The target is a DUF2642 domain-containing protein from Lactobacillaceae.

Target sequence: MDMEQLKPIEASILQAYELNCVVQLTLSDGRQPSGLIAAVNDHQLLLNQQAGVVNQVALDDVTAIDFLAQSWWQR

Starting nanobody, numbered sequentially along the chain: QVQLQESGGGLVQAGGSLRLSCKASGISPSSLTVTWYRQAPGKERELVALITVRGFINTVDSVKGRFTISRDNVQNTVYLEMNNLKPEDTAVYYCNAISVVEFEPYWGQGTQVTVSS

Structure prediction before any mutation:
Amino acid sequence: MDMEQLKPIEASILQAYELNCVVQLTLSDGRQPSGLIAAVNDHQLLLNQQAGVVNQVALDDVTAIDFLAQSWWQR
Amino acid sequence: QVQLQESGGGLVQAGGSLRLSCKASGISPSSLTVTWYRQAPGKERELVALITVRGFINTVDSVKGRFTISRDNVQNTVYLEMNNLKPEDTAVYYCNAISVVEFEPYWGQGTQVTVSS
Repeated sequence: MDMEQLKPIEASILQAYELNCVVQLTLSDGRQPSGLIAAVNDHQLLLNQQAGVVNQVALDDVTAIDFLAQSWWQR
Repeated sequence: QVQLQESGGGLVQAGGSLRLSCKASGISPSSLTVTWYRQAPGKERELVALITVRGFINTVDSVKGRFTISRDNVQNTVYLEMNNLKPEDTAVYYCNAISVVEFEPYWGQGTQVTVSS
């Protein structure tokens, strides 16, 4: 993914992936899954969630991203 | 063909130790984010620890200081070392792998850990 051409939200997704940050995503349908971005390509990401669900999320569906403190592992 | 095989489970007394192994075949574990999950009877599956492709480690607070995740690329294996085991650690332990190359998740079949008082 070329940082020079990225929308701000895509740059934040890449930063979370590169730094291995746990995130909460806000999706276009209103869902807010949380987890680790385990893989990302030009079109989608794989979100590894606490319950063992791996969600495939289109980048275009991500409307917001929040970087979580390490404390989400306490939940 | 990618496969994950867990091993190392068993029966142990409280305070004891076990080392679980998740052996990958068909793919190098250096291209995998590997997560250990566990599921106790009547409970939802929960994340225990993970190790990313870059070697970053996350461990849940309930096992922090007692469980250690590591990767051995020569043996193609990810380990979960479990020390000071407690009866509440009793569960089936599963490894999950997400390949950044294949862009796919894989699951093992699980290994039983039983901790008696």

All structures and outcomes here are computed predictions, and none reflects a measured affinity.

The substitution F103->A in the binder's CDR3 is disfavored by the calculation. F103 lies across target A39, V40, N41, Q44, L45 and L46, whereas the alanine mutant cannot be placed reliably on the target. In this sequence, the broad surface covered by the ring may help hold the nanobody in position. The starting design remains the baseline.

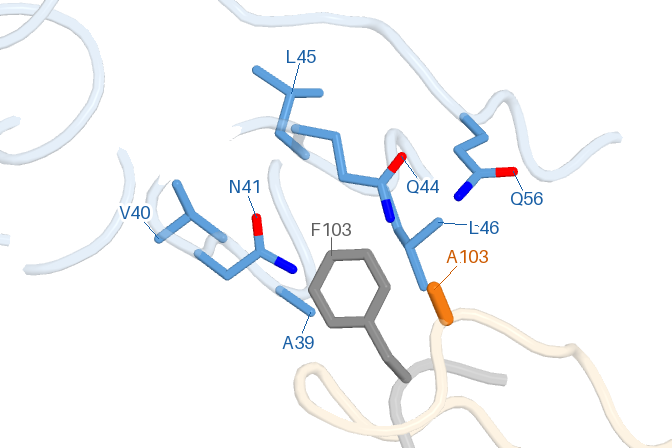
F103->A, overlaid on the earlier design's pose near target A39, Q44 and L46, with the old side chain in gray, the new one in orange and target residues in blue. Here and below, any dashes link polar atoms that lie close in one sampled model; some don't hold up in repeat predictions, and the text doesn't count them.

T33->E in CDR1 is predicted to stabilize the complex. The threonine only grazes target A38, while the glutamate rests against it and forms a hydrogen bond with target N48. The longer side chain probably serves twice, offering methylene groups to the alanine and a carboxylate to the asparagine amide. This mutant becomes the baseline.

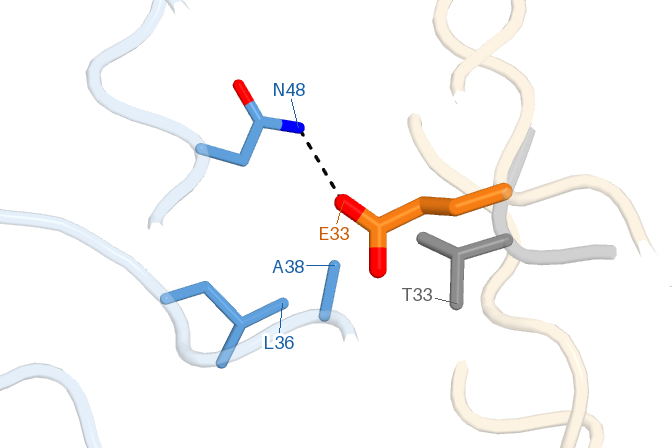
T33->E beside target L36, A38 and N48.

With P105->E in CDR3, predicted binding is reduced. Both residues contact target V54, so the glutamate finds no new partner, and elsewhere binder R54 loses a hydrogen bond to the backbone of target E18. An unpaired charge beside a hydrophobic valine is a plausible cost. P105 is retained.

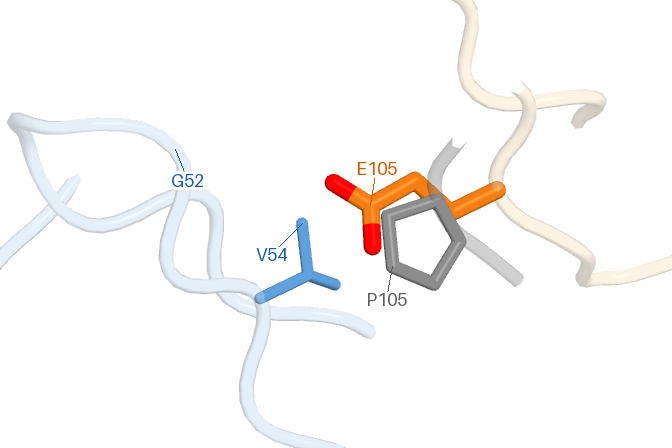
P105->E with target G52 and V54.

E33->A gives a large predicted loss. Alanine makes only marginal contact with target A38 and cannot hydrogen-bond to target N48, and binder R54 also gives up its bond to the backbone of target Y17. The result supports the view that the glutamate side chain itself contributes, and it stays in the baseline.

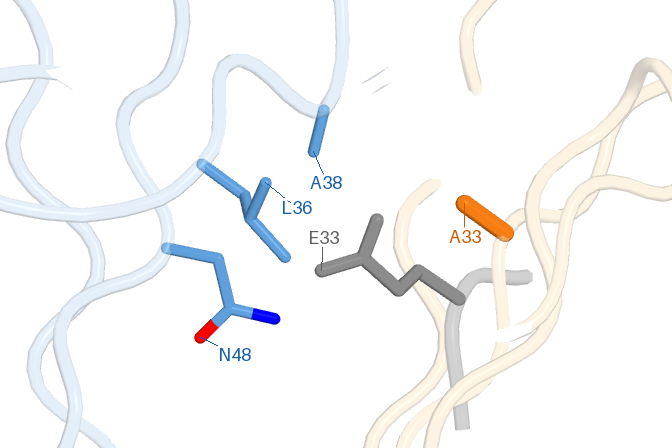
E33->A near target A38 and N48.

R54->N in CDR2 leaves predicted binding essentially unchanged. The arginine lies against target Y17 and E18 and hydrogen-bonds to the backbone of both. Asparagine instead bonds to target N20, and one polar attachment appears to compensate for the other. The baseline keeps R54.

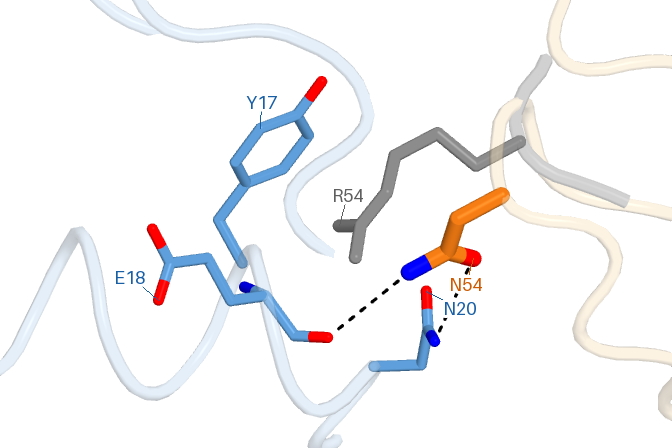
R54->N alongside target Y17, E18 and N20.

The CDR1 mutant T35->W is predicted to destabilize the complex. Threonine scarcely reaches target N48, whereas tryptophan contacts target L36, N48 and W73. Binder I98, however, loses contact with target V54. The bulky indole may be wedging neighboring surfaces apart, at a cost that its own contacts do not repay. It is not carried forward.

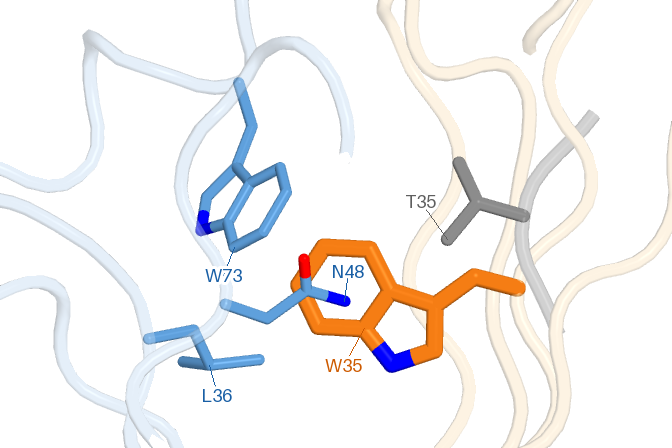
T35->W among target L36, N48 and W73.

Predicted affinity falls sharply with F103->T. In the baseline, the ring covers target A39, Q44, L45 and L46; with threonine, no dependable binding arrangement emerges. A polar, beta-branched residue may suit this partly hydrophobic patch or the CDR3 conformation poorly, but there are no mutant contacts to test the idea. F103 stays.

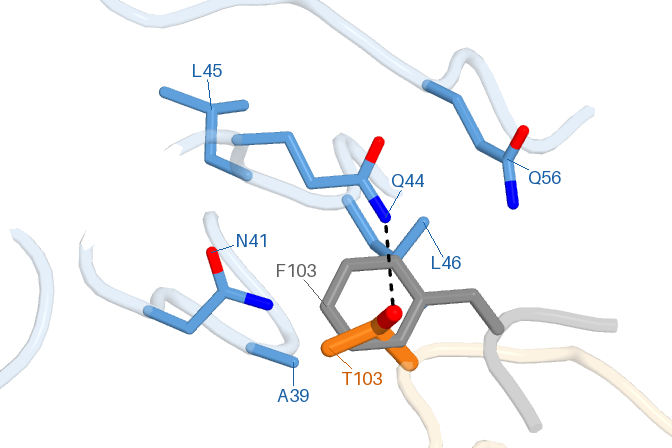
F103->T next to target A39, Q44, L45 and L46.

For F103->Y, the calculation shows no clear preference. Tyrosine preserves the contacts with target A39, Q44 and L46 and exchanges target L45 for Q56. Binder V60 and V100 gain contacts with target Q74 and A38, respectively, while binder L50 and N58 move off target W73. These changes seem to balance, and the baseline is unaltered.

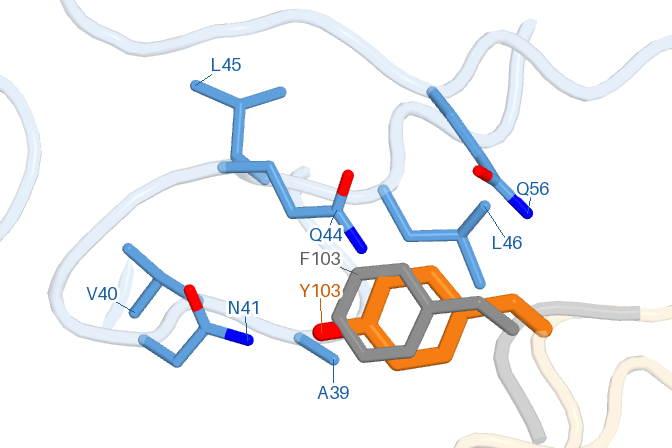
F103->Y with target A39, Q44, L46 and Q56.

I98->V in CDR3 reduces predicted binding. Isoleucine spans target A38, N48 and V54, but valine, shorter by one carbon, reaches only V54. The extra length probably fills space against the target's strands that valine leaves empty. Isoleucine is kept.

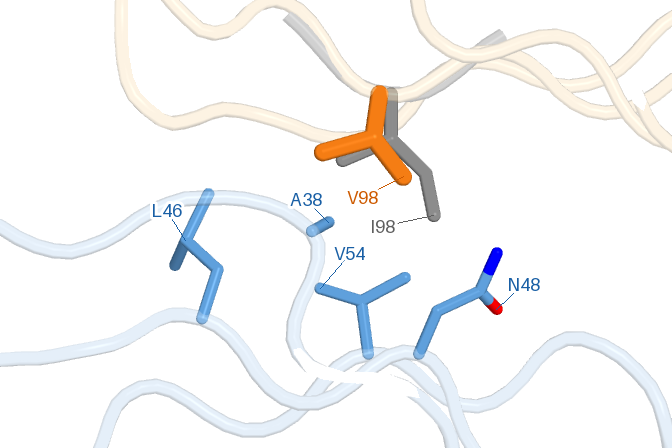
I98->V facing target A38, N48 and V54.

T52->Y in CDR2 is strongly disfavored by the calculation. The threonine sits just at the edge of contact with target N20 and L36, and the tyrosine mutant has no well-defined placement on the target. The gap may be too narrow for an aromatic ring, so a sparse contact need not signal room to grow. The baseline retains T52.

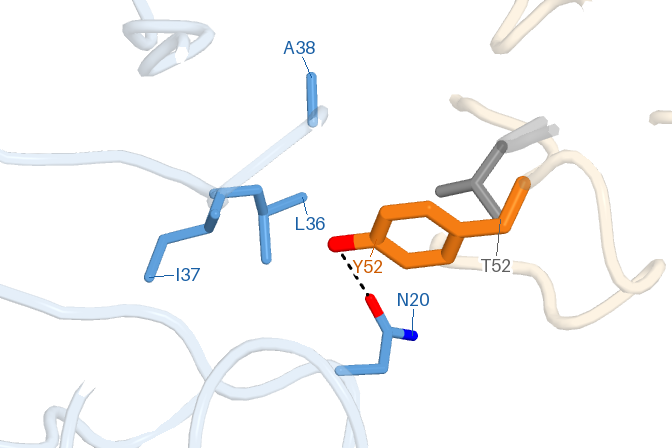
T52->Y near target N20 and L36.

F103->A, now made in the baseline carrying E33, yields a predicted gain. The ring's contacts with target A39, Q44, L45 and L46 give way to alanine contacts with L46 and Q56. Elsewhere, binder N58 forms a hydrogen bond with target Q70, binder V60 meets target Q74, and binder V100 meets target A38. The same substitution was disfavored in the starting design, which differs only at position 33. One interpretation is that, once E33 helps position the nanobody, removing the ring lets the rest of the interface settle. The T33->E/F103->A mutant becomes the baseline.

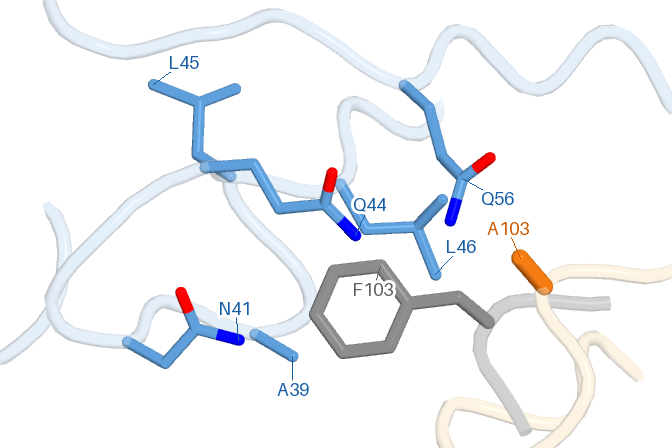
F103->A beside target A39, Q44, L46 and Q56.

E33->Q is predicted to destabilize the complex markedly. Glutamate rests on target A38 in this baseline, while the glutamine mutant cannot be positioned with confidence. Because the two side chains are nearly the same size, the carboxylate is likely to matter, although the contacts reveal no positively charged partner for it. E33 is retained.

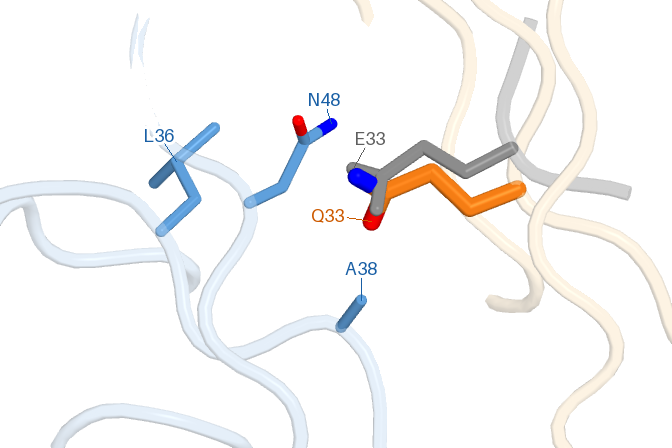
E33->Q with target L36, A38 and N48.

Predicted affinity falls with L50->W in CDR2. Tryptophan contacts the same target residues as leucine, L36 and W73. Binder D61 trades its packing against target Q74 for a backbone hydrogen bond, binder N58 loses its bond to target N20, and binder P105 separates from target V54. The larger ring appears to shift the interface without reaching anything new, and leucine stays.

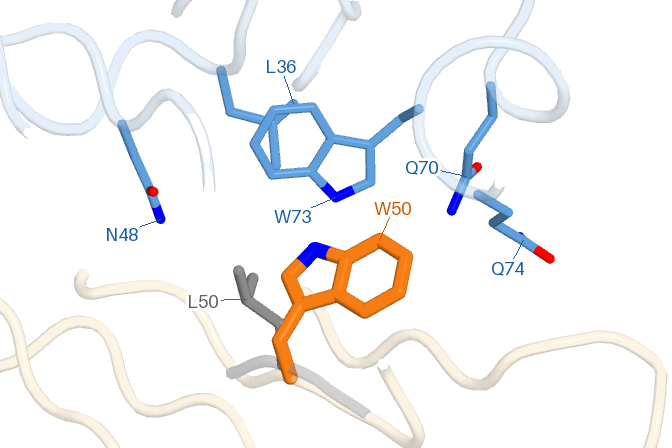
L50->W against target L36 and W73.

The T52->E mutant shows a predicted loss. Threonine lightly brushes target N20 and L36, and glutamate brushes only N20. Binder L47 gains a contact with target W72, but binder R54 loses its packing and salt bridge with target E18, and binder N58 loses its bond to target Q70. As with tyrosine, extra size may be unwelcome, and the added charge could also compete for the nearby arginine. The substitution is dropped.

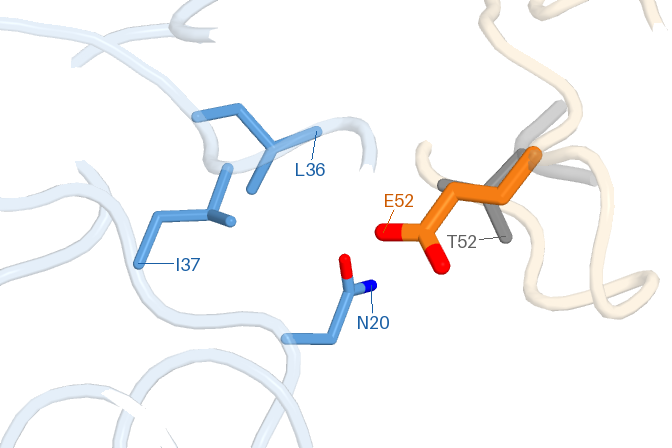
T52->E close to target N20 and L36.

With P105->N, predicted binding is greatly improved. Asparagine maintains the proline's contacts with target G52 and V54 and adds a hydrogen bond to the G52 backbone. Binder L47 and V60 now meet target W72 and W73, respectively, while binder V60 and D61 stop packing against target Q74 and binder V100 leaves target L46. A short, neutral amide seems well matched to the accessible backbone of a glycine, though the accompanying rearrangement may also contribute. This mutant is the new baseline.

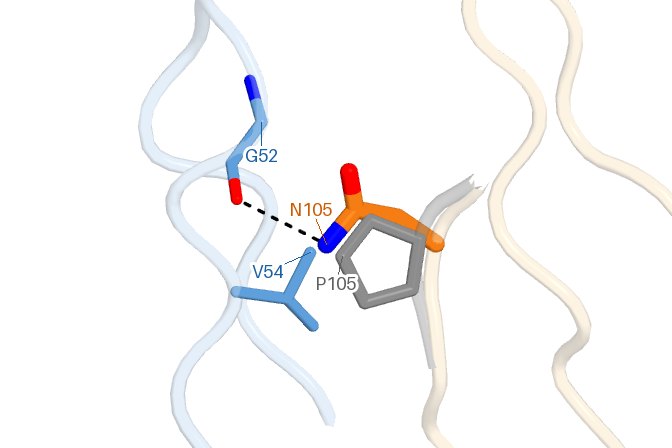
P105->N at target G52 and V54.

E33->N brings a large predicted loss. The baseline glutamate contacts target A38 and hydrogen-bonds to target N48, whereas the asparagine mutant lacks a reliable bound arrangement. Asparagine is both shorter and uncharged. Together with the threonine, alanine and glutamine results, this suggests that neither polarity nor length alone is sufficient. Glutamate remains.

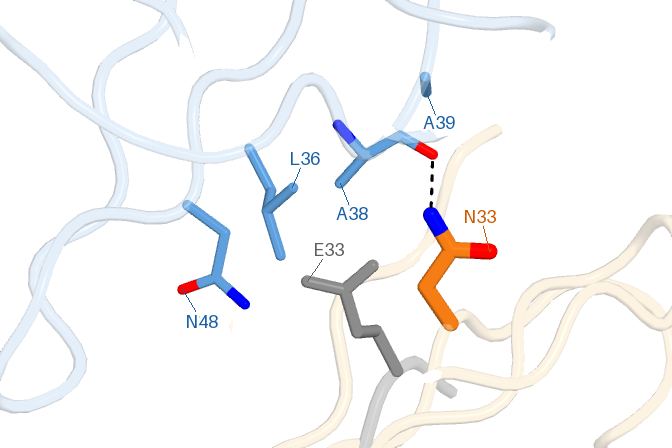
E33->N near target A38 and N48.

The calculation strongly disfavors R54->Y. In this baseline, arginine lies along target Y17 and E18, bonds to the Y17 backbone and forms a salt bridge with E18. No convincing complex is obtained with tyrosine, whose rigid ring probably cannot reproduce these polar interactions. R54 is kept.

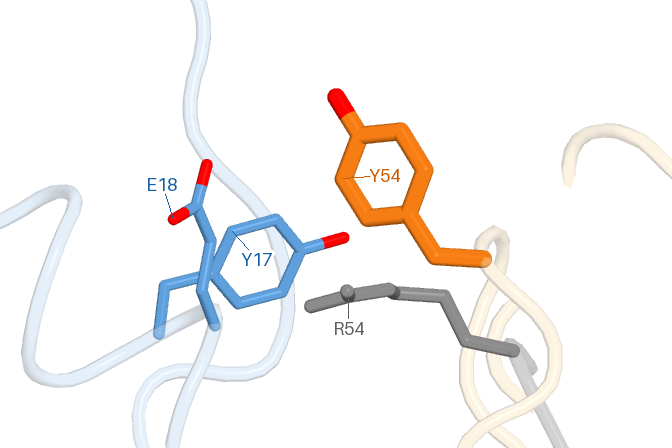
R54->Y beside target Y17 and E18.

Predicted binding is also much reduced by R54->F. Phenylalanine still touches target Y17 but offers neither the backbone hydrogen bond nor the salt bridge with target E18. Binder L47 loses target W72, and binder N58 and V60 lose target W73. Since asparagine was tolerated in an earlier baseline, the position may need a nonaromatic hydrogen-bonding group more than a positive charge. The baseline is unchanged.

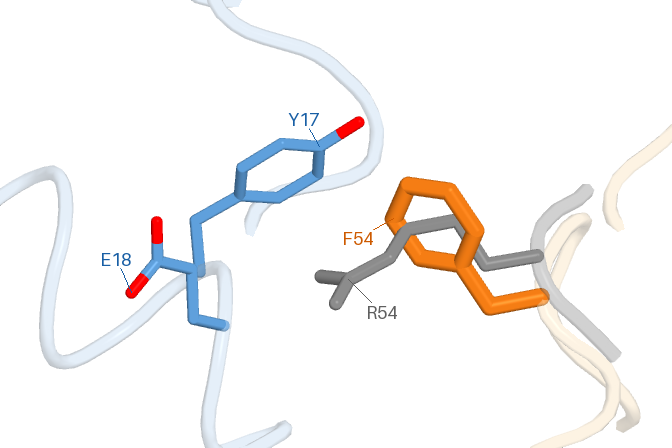
R54->F with target Y17 and E18.

For N105->M, predicted affinity drops steeply. Methionine stays in contact with target G52 but loses the hydrogen bond to its backbone and the contact with target V54. Binder L47 and V60 also lose the contacts with target W72 and W73 that arrived with asparagine. A longer, nonpolar side chain appears unable to replace the compact amide, so N105 is retained.

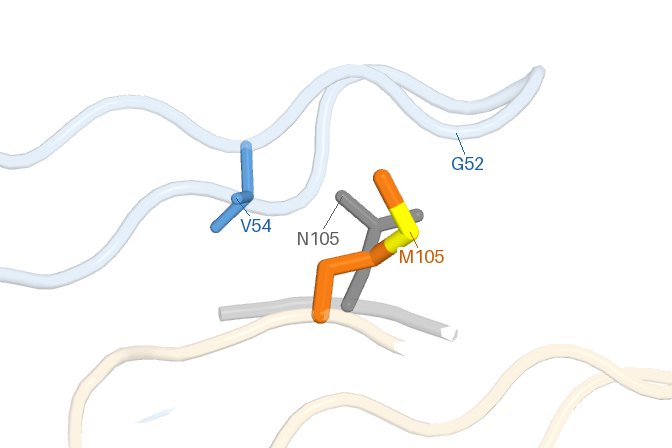
N105->M next to target G52 and V54.

The best design overall carries T33->E/F103->A/P105->N. It is strongly favored over the starting nanobody by the calculation, and its interface is predicted with confidence.

Final sequence: QVQLQESGGGLVQAGGSLRLSCKASGISPSSLEVTWYRQAPGKERELVALITVRGFINTVDSVKGRFTISRDNVQNTVYLEMNNLKPEDTAVYYCNAISVVEAENYWGQGTQVTVSS

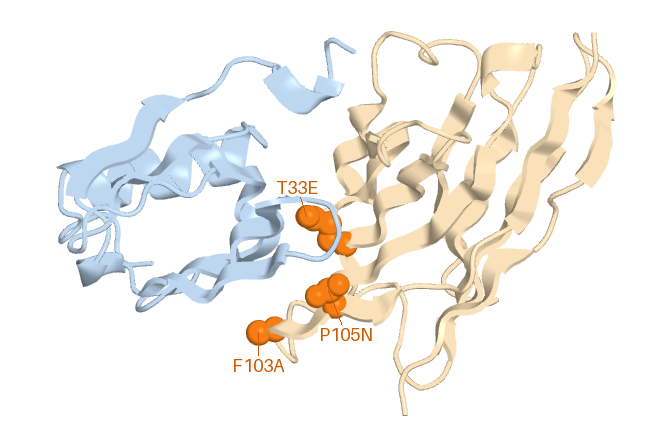
The whole final complex, with the target in pale blue, the binder in pale orange and the side chains that differ from the start as orange spheres.

For this target, the predictions favor a binder that combines closely fitted aliphatic side chains with a few well-placed polar groups. Binder position 33 prefers glutamate, which rests on target A38 and bonds to target N48. Position 105 prefers asparagine, whose short amide reaches the backbone of target G52 while staying against target V54. Position 54 is served by arginine at target Y17 and E18, and asparagine was comparable in the one background tested.

Around these polar contacts, binder I98 is favored over the shorter valine against target N48 and V54, and binder L50 over the bulkier tryptophan against target L36 and W73. Position 103 depends on context: alanine near target L46 and Q56 is favored with E33 present, but disfavored without it. The modelled interface also uses binder L47, N58 and V60 around target W73, binder Y37 and W107 at target A51, binder V100 at target A38 and A39, and backbone bonds from binder D61 and S62 to target W73 and R75. None of those binder positions was varied, so their preferences are untested.

In the binder, the predictions argue against tryptophan at 35 or 50, tyrosine or glutamate at 52, aromatic rings at 54, threonine at 103, glutamate or methionine at 105, and replacing E33 even with a similar amide. They favor fit and specific hydrogen bonds over added bulk, with each substitution judged in the sequence that will carry it.